# A nanobody meets an aspartate in a CBS domain protein

An aspartate sits in a loop of our target, a CBS domain-containing protein from Acidobacteriota, and all three binding loops (CDRs) of our starting nanobody converge on it. Nothing here is measured: every structure and every effect on binding is a model's prediction.

Target sequence: MGGNYSSPLSVFVLYSRLYTVCTLARNLRLDQETYRADAGQTVLDVAKAMVARNIGAVPVLRDGVLVGIFSERDLMKRVVVEGRQADSTQVGEVMTSDPLVVSPEETPENCMLLMRRHGFRHLPICDGKQLRGLVSLRDLMLHDLNEKDHEVRMMRAYIQASPDV

Starting nanobody: QVQLQESGGGLVQPGGSLRLSCAASGYIDDDYRPNWVRQAPGEGREWVSGIGTRIDITYYADSVKGRFTIARDNVKNTLYLLMDSLKSDDTAVYYCARTKRNIRDIDSASYWGQGTQVTVSS

Predicted structure:
Amino acid sequence: MGGNYSSPLSVFVLYSRLYTVCTLARNLRLDQETYRADAGQTVLDVAKAMVARNIGAVPVLRDGVLVGIFSERDLMKRVVVEGRQADSTQVGEVMTSDPLVVSPEETPENCMLLMRRHGFRHLPICDGKQLRGLVSLRDLMLHDLNEKDHEVRMMRAYIQASPDV
Amino acid sequence: QVQLQESGGGLVQPGGSLRLSCAASGYIDDDYRPNWVRQAPGEGREWVSGIGTRIDITYYADSVKGRFTIARDNVKNTLYLLMDSLKSDDTAVYYCARTKRNIRDIDSASYWGQGTQVTVSS
């Protein structure tokens, strides 16, 4: 027998908990240190740090404030193709400026929709003016697949545990 | 068709100040970021400053950092450039422009004003 539901409100509350919205803050460890570039750093120094950390994009700051994102795509489009010297070009000159940002309370689903609509692979996560992290489309897609796989396993376990079995 | 119109140019002595305005006649999508661009006689266009529509951050060319201030008033649909400590090298026609792919990407500009002359001479 399911839970003891004595009123419609009790059922609504339980149902709401099963469909609780997953947020970036709940699903990502935003307190972990994220490499951050300064706009005055050279492309070469930032690229070396990206390779050492195996990351495809970094937030770019000026005076502690987010001013852009520098990605492998930016390196290709604005440095390599344009014939610029990585050791003398500042990352602030070739970064993606005015990035779309999301709050820690945003959902992974909405982030993926924004990324699809705008063609972005990364979104900075900001709490007001404070940079909290950077989320990639790859990480969000892996999270979404894991959540769906978990839901299927839970449904199979529920069906297999049914009294009617 | 939405039009951009600059004003506030003029003749000023070195060390002087000017405020440029750029009024838009209608709505322009936030994907088109505001910029100031200038062109001195016989030279190509030079990006001066831009302002984000998503994070509302200002961006400046190295040649004008600390001297120029970009601002916008969304209620009046107007972009400003406050120019201080003007030099003879700042003499140019100043245009407001809206760029799509990135701030400072003049080649992606879809909206241009007609320009306002700024002349700095003693």

Numbering runs sequentially along each chain, which makes that aspartate target D98. Binder R33 in CDR1 forms a salt bridge with it, T53, R54 and I55 in CDR2 hydrogen-bond to it through their backbones, and I103 in CDR3 rests against it.

All mutations are in the binder. Each mutant is made from and compared with the reference, the best design so far.

## R to F at position 54

Q: Before I order R to F at position 54, does it hurt binding?

A: Yes, predicted binding suffers badly. Phenylalanine keeps arginine's contacts with target D98, P99 and L100 and adds H118 and F120, while binder I57 loses target V67. The contacts don't readily explain so large a drop.

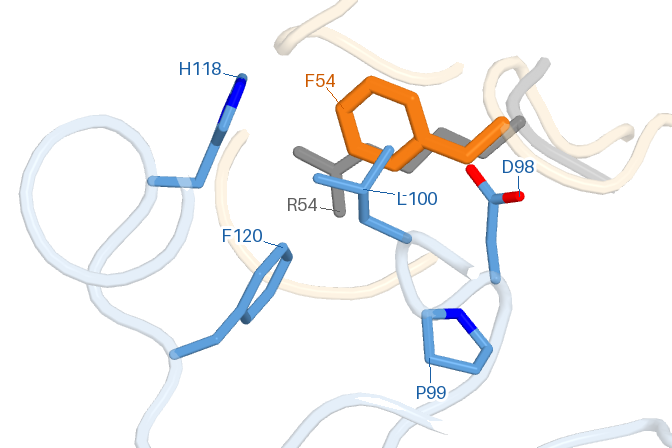
R to F at position 54, with the old side chain gray, the new one orange, and target D98, P99, L100, H118 and F120 blue. Each close-up shows one of several predicted models, with close polar atoms joined by dashes; the description keeps to bonds found in a majority of the models.

## R to K at position 33, R to Q at position 54

Q: Would these mutations strengthen the binder's grip?

A: No, the modelled grip weakens sharply. Lysine preserves the salt bridge to target D98, but glutamine misses target L100, and binder I55 and I57 lose target V67. Thinner packing may be responsible, though neither mutation is tested alone.

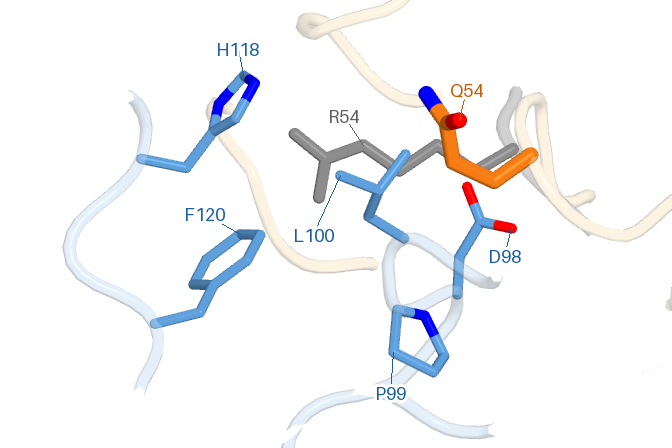
R to Q at position 54, beside target D98, P99 and L100.

## Y to T at position 59, N to Y at position 102

Q: True or false: this pair costs the nanobody some binding.

A: True, and the predicted loss is large. In the reference, binder Y59 hydrogen-bonds to the backbone of target V67 and D98, and binder N102 to that of target M95 and S97. The mutant cannot be placed reliably, so its contacts are unknown.

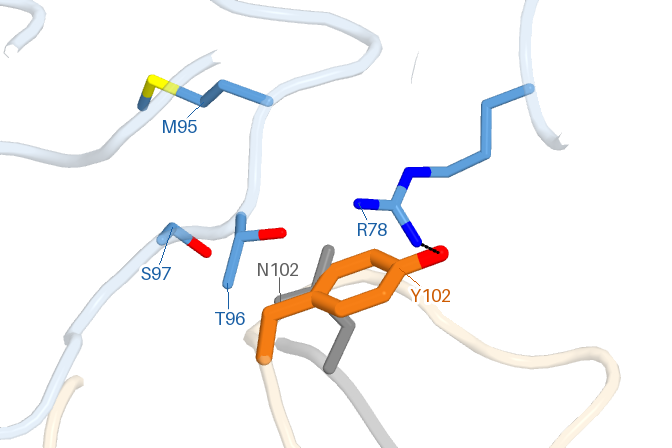
N to Y at position 102, with target R78, M95, T96 and S97.

## Y to I at position 59, N to R at position 102

Q: Does this combination weaken or strengthen binding?

A: It strengthens predicted binding, and this mutant becomes the reference. Isoleucine gives up tyrosine's hydrogen bonds and only grazes target R62, M95 and S97. Arginine reaches further than asparagine, lying against target R78, V94 and T96 and hydrogen-bonding to the backbone of E93 and M95, despite R78's like charge.

Elsewhere, binder D56 gains a salt bridge to target K129, and binder R33 and I57 settle against target D98. These gains plausibly outweigh the losses, but credit belongs to the pair.

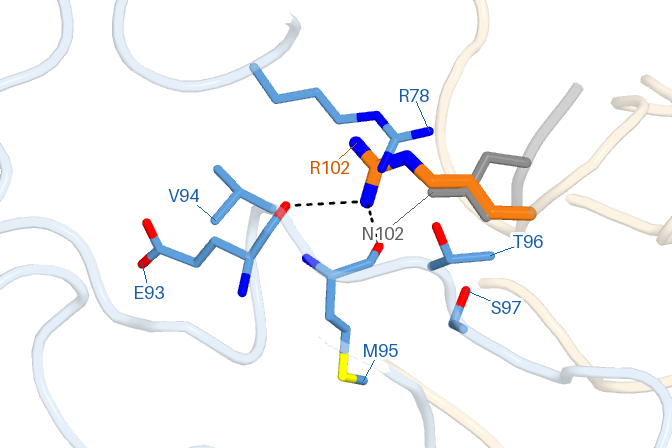
N to R at position 102, with target R78, E93, V94, M95 and T96.

## I to F at position 55, R to N at position 102

Q: What consequence do these mutations have for binding?

A: Computed binding becomes much weaker. Phenylalanine loses isoleucine's contact with target V67, and asparagine keeps only target T96 among arginine's partners. The nanobody shifts, forming new framework salt bridges but breaking the one from binder D56 to target K129. Either mutation could be responsible.

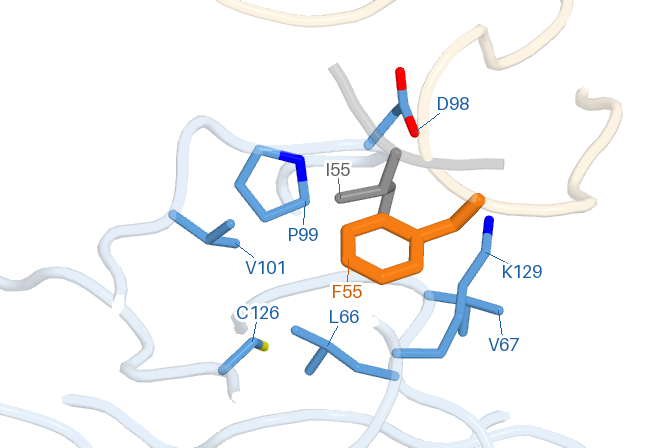
I to F at position 55, among target L66, V67, D98, P99 and V101.

## I to Q at position 55, R to P at position 104

Q: Before this pair goes on the order sheet, does it hurt binding?

A: Yes, predicted binding suffers greatly, and no dependable arrangement emerges. Binder I55 normally nestles among target L66, V67, P99 and V101, a greasy patch that probably suits polar glutamine poorly. Proline removes a like charge near target R84, but may also distort CDR3.

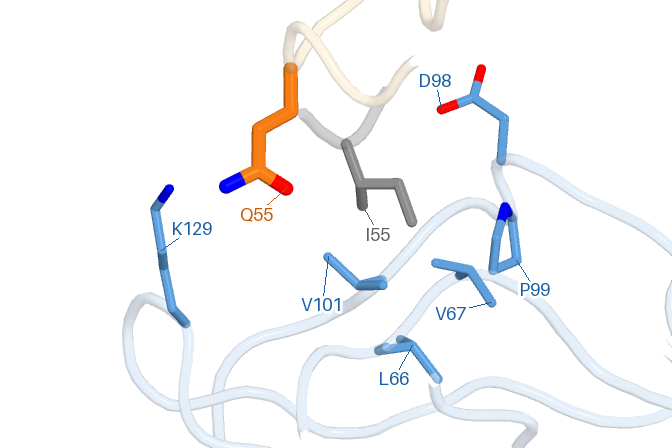
I to Q at position 55, overlaid on the reference pose with target L66, V67, P99 and V101.

## I to W at position 57, R to N at position 104

Q: Would these mutations tighten the hold on the target?

A: No, the predicted hold is far weaker, with the nanobody's placement uncertain. Binder I57 lies against target V67 and D98, where tryptophan may be too bulky. The effect of replacing binder R104, near target R84, cannot be separated out.

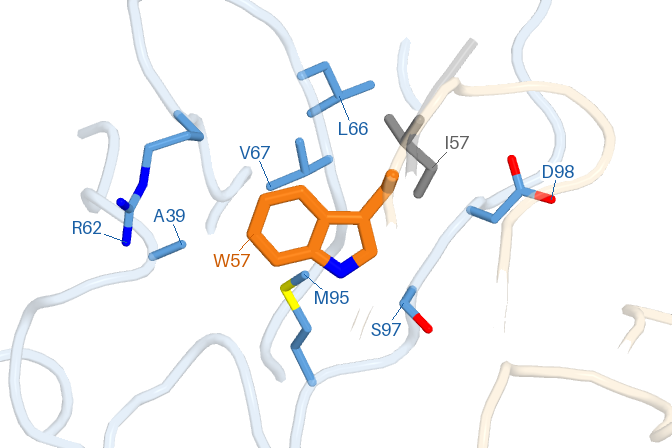
I to W at position 57, with target R62, V67, S97 and D98.

## I to K at position 55

Q: True or false: I to K at position 55 sacrifices binding.

A: True, much of the predicted binding goes, along with any reliable pose. This mutation isolates position 55, and suggests that the hydrophobic patch around target V67 and V101 accepts a charge poorly in place of isoleucine.

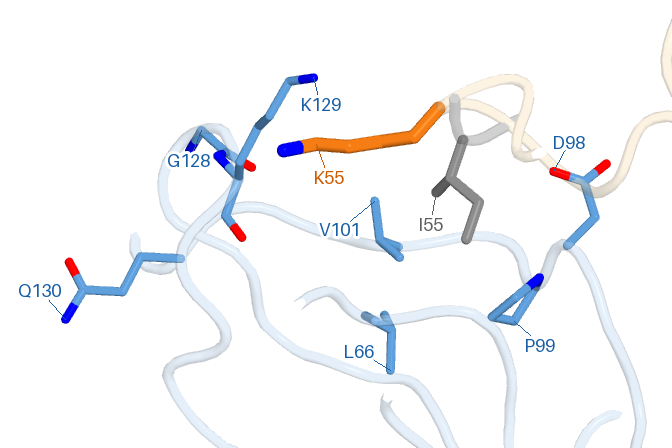
I to K at position 55, overlaid on the reference pose with target L66, P99, V101 and K129.

## T to Q at position 58

Q: Does T to Q at position 58 weaken or strengthen binding?

A: Neither; predicted binding is about steady, and the reference stays. Both residues hydrogen-bond to target R62 through their own backbone, which may explain the tolerance. Binder R54's packing against target D98 and binder D105's salt bridge to target R78 disappear at little apparent cost.

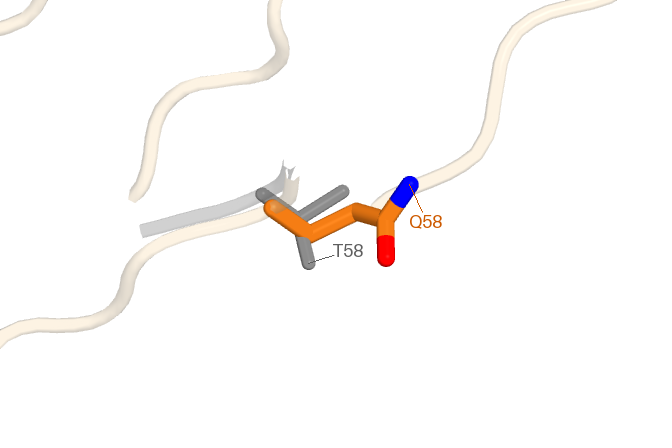
T to Q at position 58, with no target residue near enough to draw.

## I to N at position 59

Q: What does I to N at position 59 do to binding?

A: Modelled binding becomes far weaker, with no trustworthy placement. Isoleucine only brushes target R62, M95 and S97, so its contacts don't explain the loss. Perhaps a large, mostly hydrophobic side chain here supports the binder's own loop.

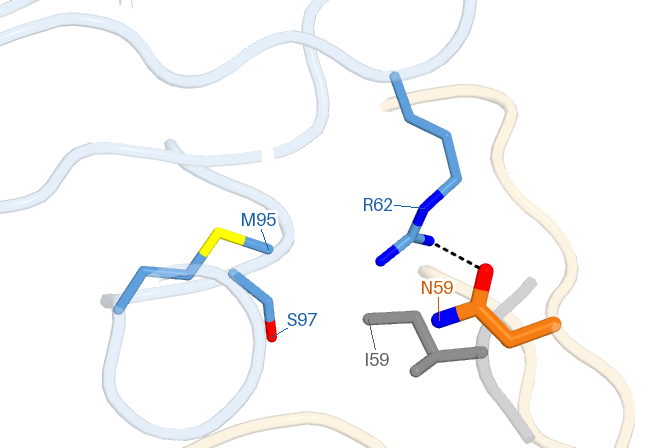
I to N at position 59, with target R62, M95 and S97.

## G to D at position 52, I to L at position 55

Q: Before I order these mutations, do they hurt binding?

A: Yes, expected binding falls steeply, and the pose is unresolved. Binder G52 skims target D98, so an aspartate there could crowd and repel it. Leucine stays hydrophobic but branches differently from isoleucine, and may fit the target's V67 patch less well.

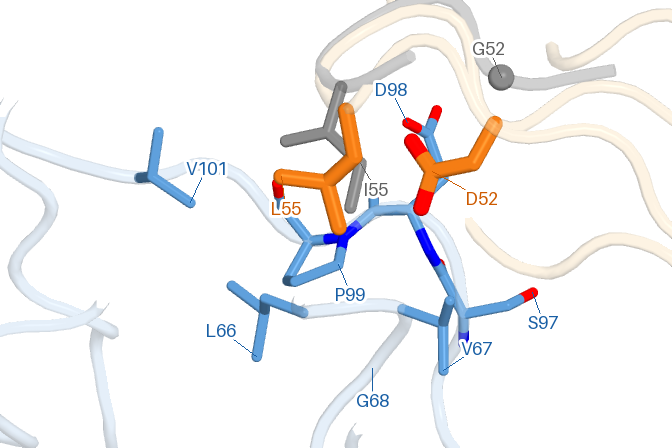
G to D at position 52 and I to L at position 55, overlaid on the reference pose with target V67, D98 and V101.

## R to D at position 102, I to Q at position 103

Q: Would this pair strengthen the grip?

A: No, it greatly weakens the computed grip, leaving no credible pose. Aspartate looks like a match for target R78, but its side chain cannot donate arginine's hydrogen bonds to the target backbone. Glutamine may also disturb isoleucine's fit against target S97 and D98.

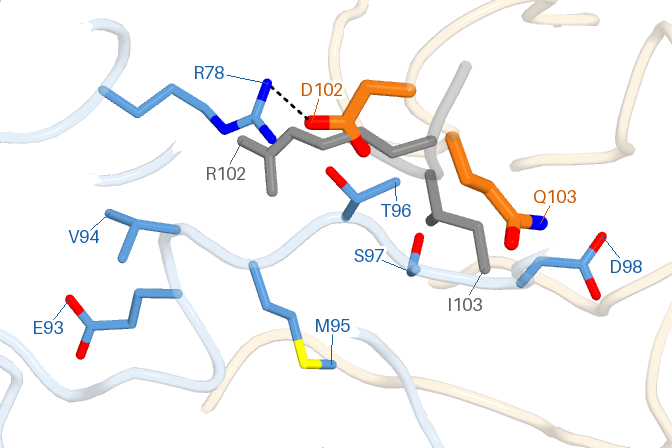
R to D at position 102 and I to Q at position 103, with target R78, E93, M95, S97 and D98.

## R to N at position 33, T to H at position 53

Q: True or false: these mutations cost binding.

A: True, predicted binding drops heavily, and the new contacts cannot be trusted. Both original residues engage target D98. Neutral asparagine cannot replace arginine's salt bridge, and histidine may be too large to hydrogen-bond as threonine does.

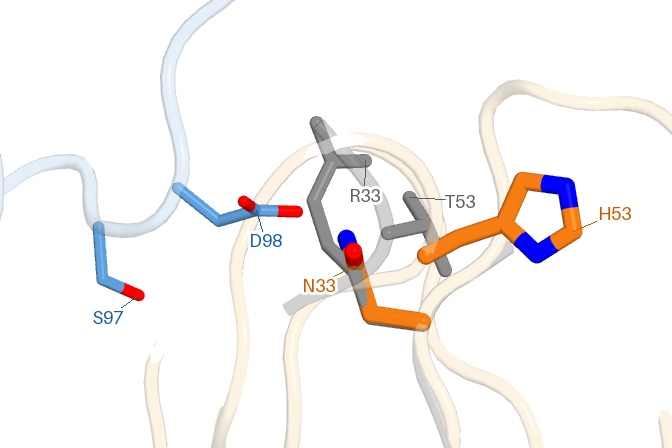
R to N at position 33 and T to H at position 53, overlaid on the reference pose with target S97 and D98.

## I to V at position 57

Q: Does I to V at position 57 weaken or strengthen binding?

A: It strengthens modelled binding, making this mutant the reference. Valine, one carbon smaller, still touches target V67 and D98. Binder R54 stops packing against target D98, and binder D62 approaches the like-charged target E93. These changes don't explain the gain; valine may simply fit more comfortably.

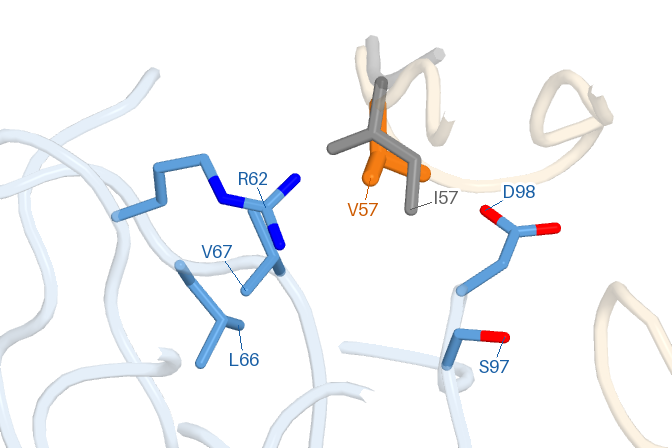
I to V at position 57, with target R62, V67, S97 and D98.

## R to P at position 54

Q: What consequence does R to P at position 54 have?

A: Predicted binding becomes much weaker, without a well-defined pose. Arginine lies along target P99 and L100 while its backbone hydrogen-bonds to target D98. Proline lacks a backbone NH, so it probably breaks that bond and may reshape CDR2.

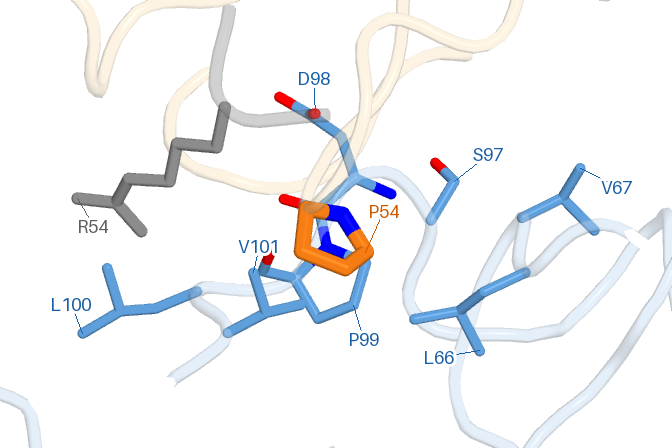
R to P at position 54, overlaid on the reference pose with target D98, P99 and L100.

## D to G at position 56

Q: Before D to G at position 56 joins the order sheet, does it hurt binding?

A: Yes, computed binding suffers severely, and the placement becomes doubtful. Glycine cannot make aspartate's salt bridge to target K129, and its flexibility may also loosen CDR2.

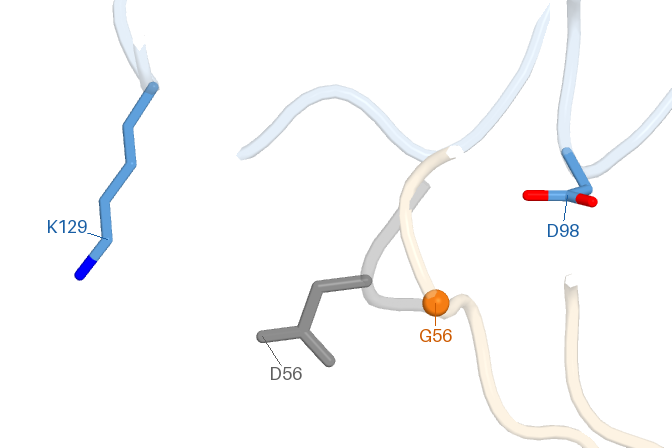
D to G at position 56, with target D98 and K129.

## What this target wants from a binder

The best design carries Y to I at position 59, N to R at position 102 and I to V at position 57. It is predicted to bind better than the start, with a confidently modelled interface.

Final nanobody: QVQLQESGGGLVQPGGSLRLSCAASGYIDDDYRPNWVRQAPGEGREWVSGIGTRIDVTIYADSVKGRFTIARDNVKNTLYLLMDSLKSDDTAVYYCARTKRRIRDIDSASYWGQGTQVTVSS

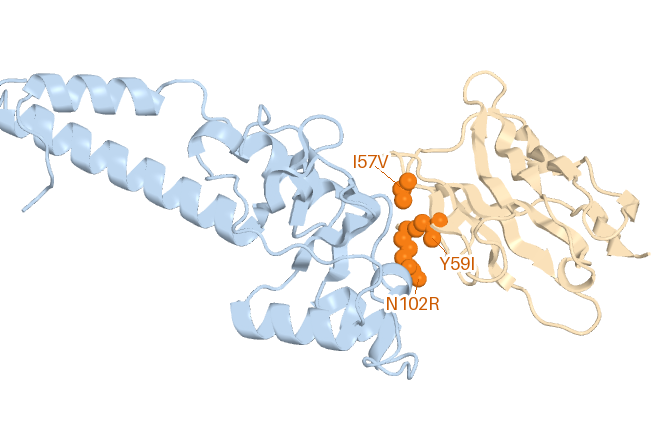
The whole final complex, with the target pale blue, the binder pale orange and side chains that differ from the start as orange spheres.

The predictions favor surrounding target D98 with a positive charge from binder R33, hydrogen bonds from binder T53 and the backbone of positions 53 to 55, and packing from binder I103. Arginine at binder position 54 beats every replacement tried, even one that touches more of the target.

Beside that loop, they favor compact, branched hydrophobic residues: binder I55 on target L66, V67, P99 and V101, and binder V57 on target V67 and D98. At the edges, binder D56 and D105 pair with target K129 and R78, respectively. Binder R102, favored together with I59, supplies a long hydrogen-bond donor that reaches the target backbone.

In the binder, the predictions argue most directly against phenylalanine or proline at 54, lysine at 55, glycine at 56 and asparagine at 59. Bulk at 53 or 57 and acids at 52 or 102 also look risky, though that evidence comes only from paired mutations.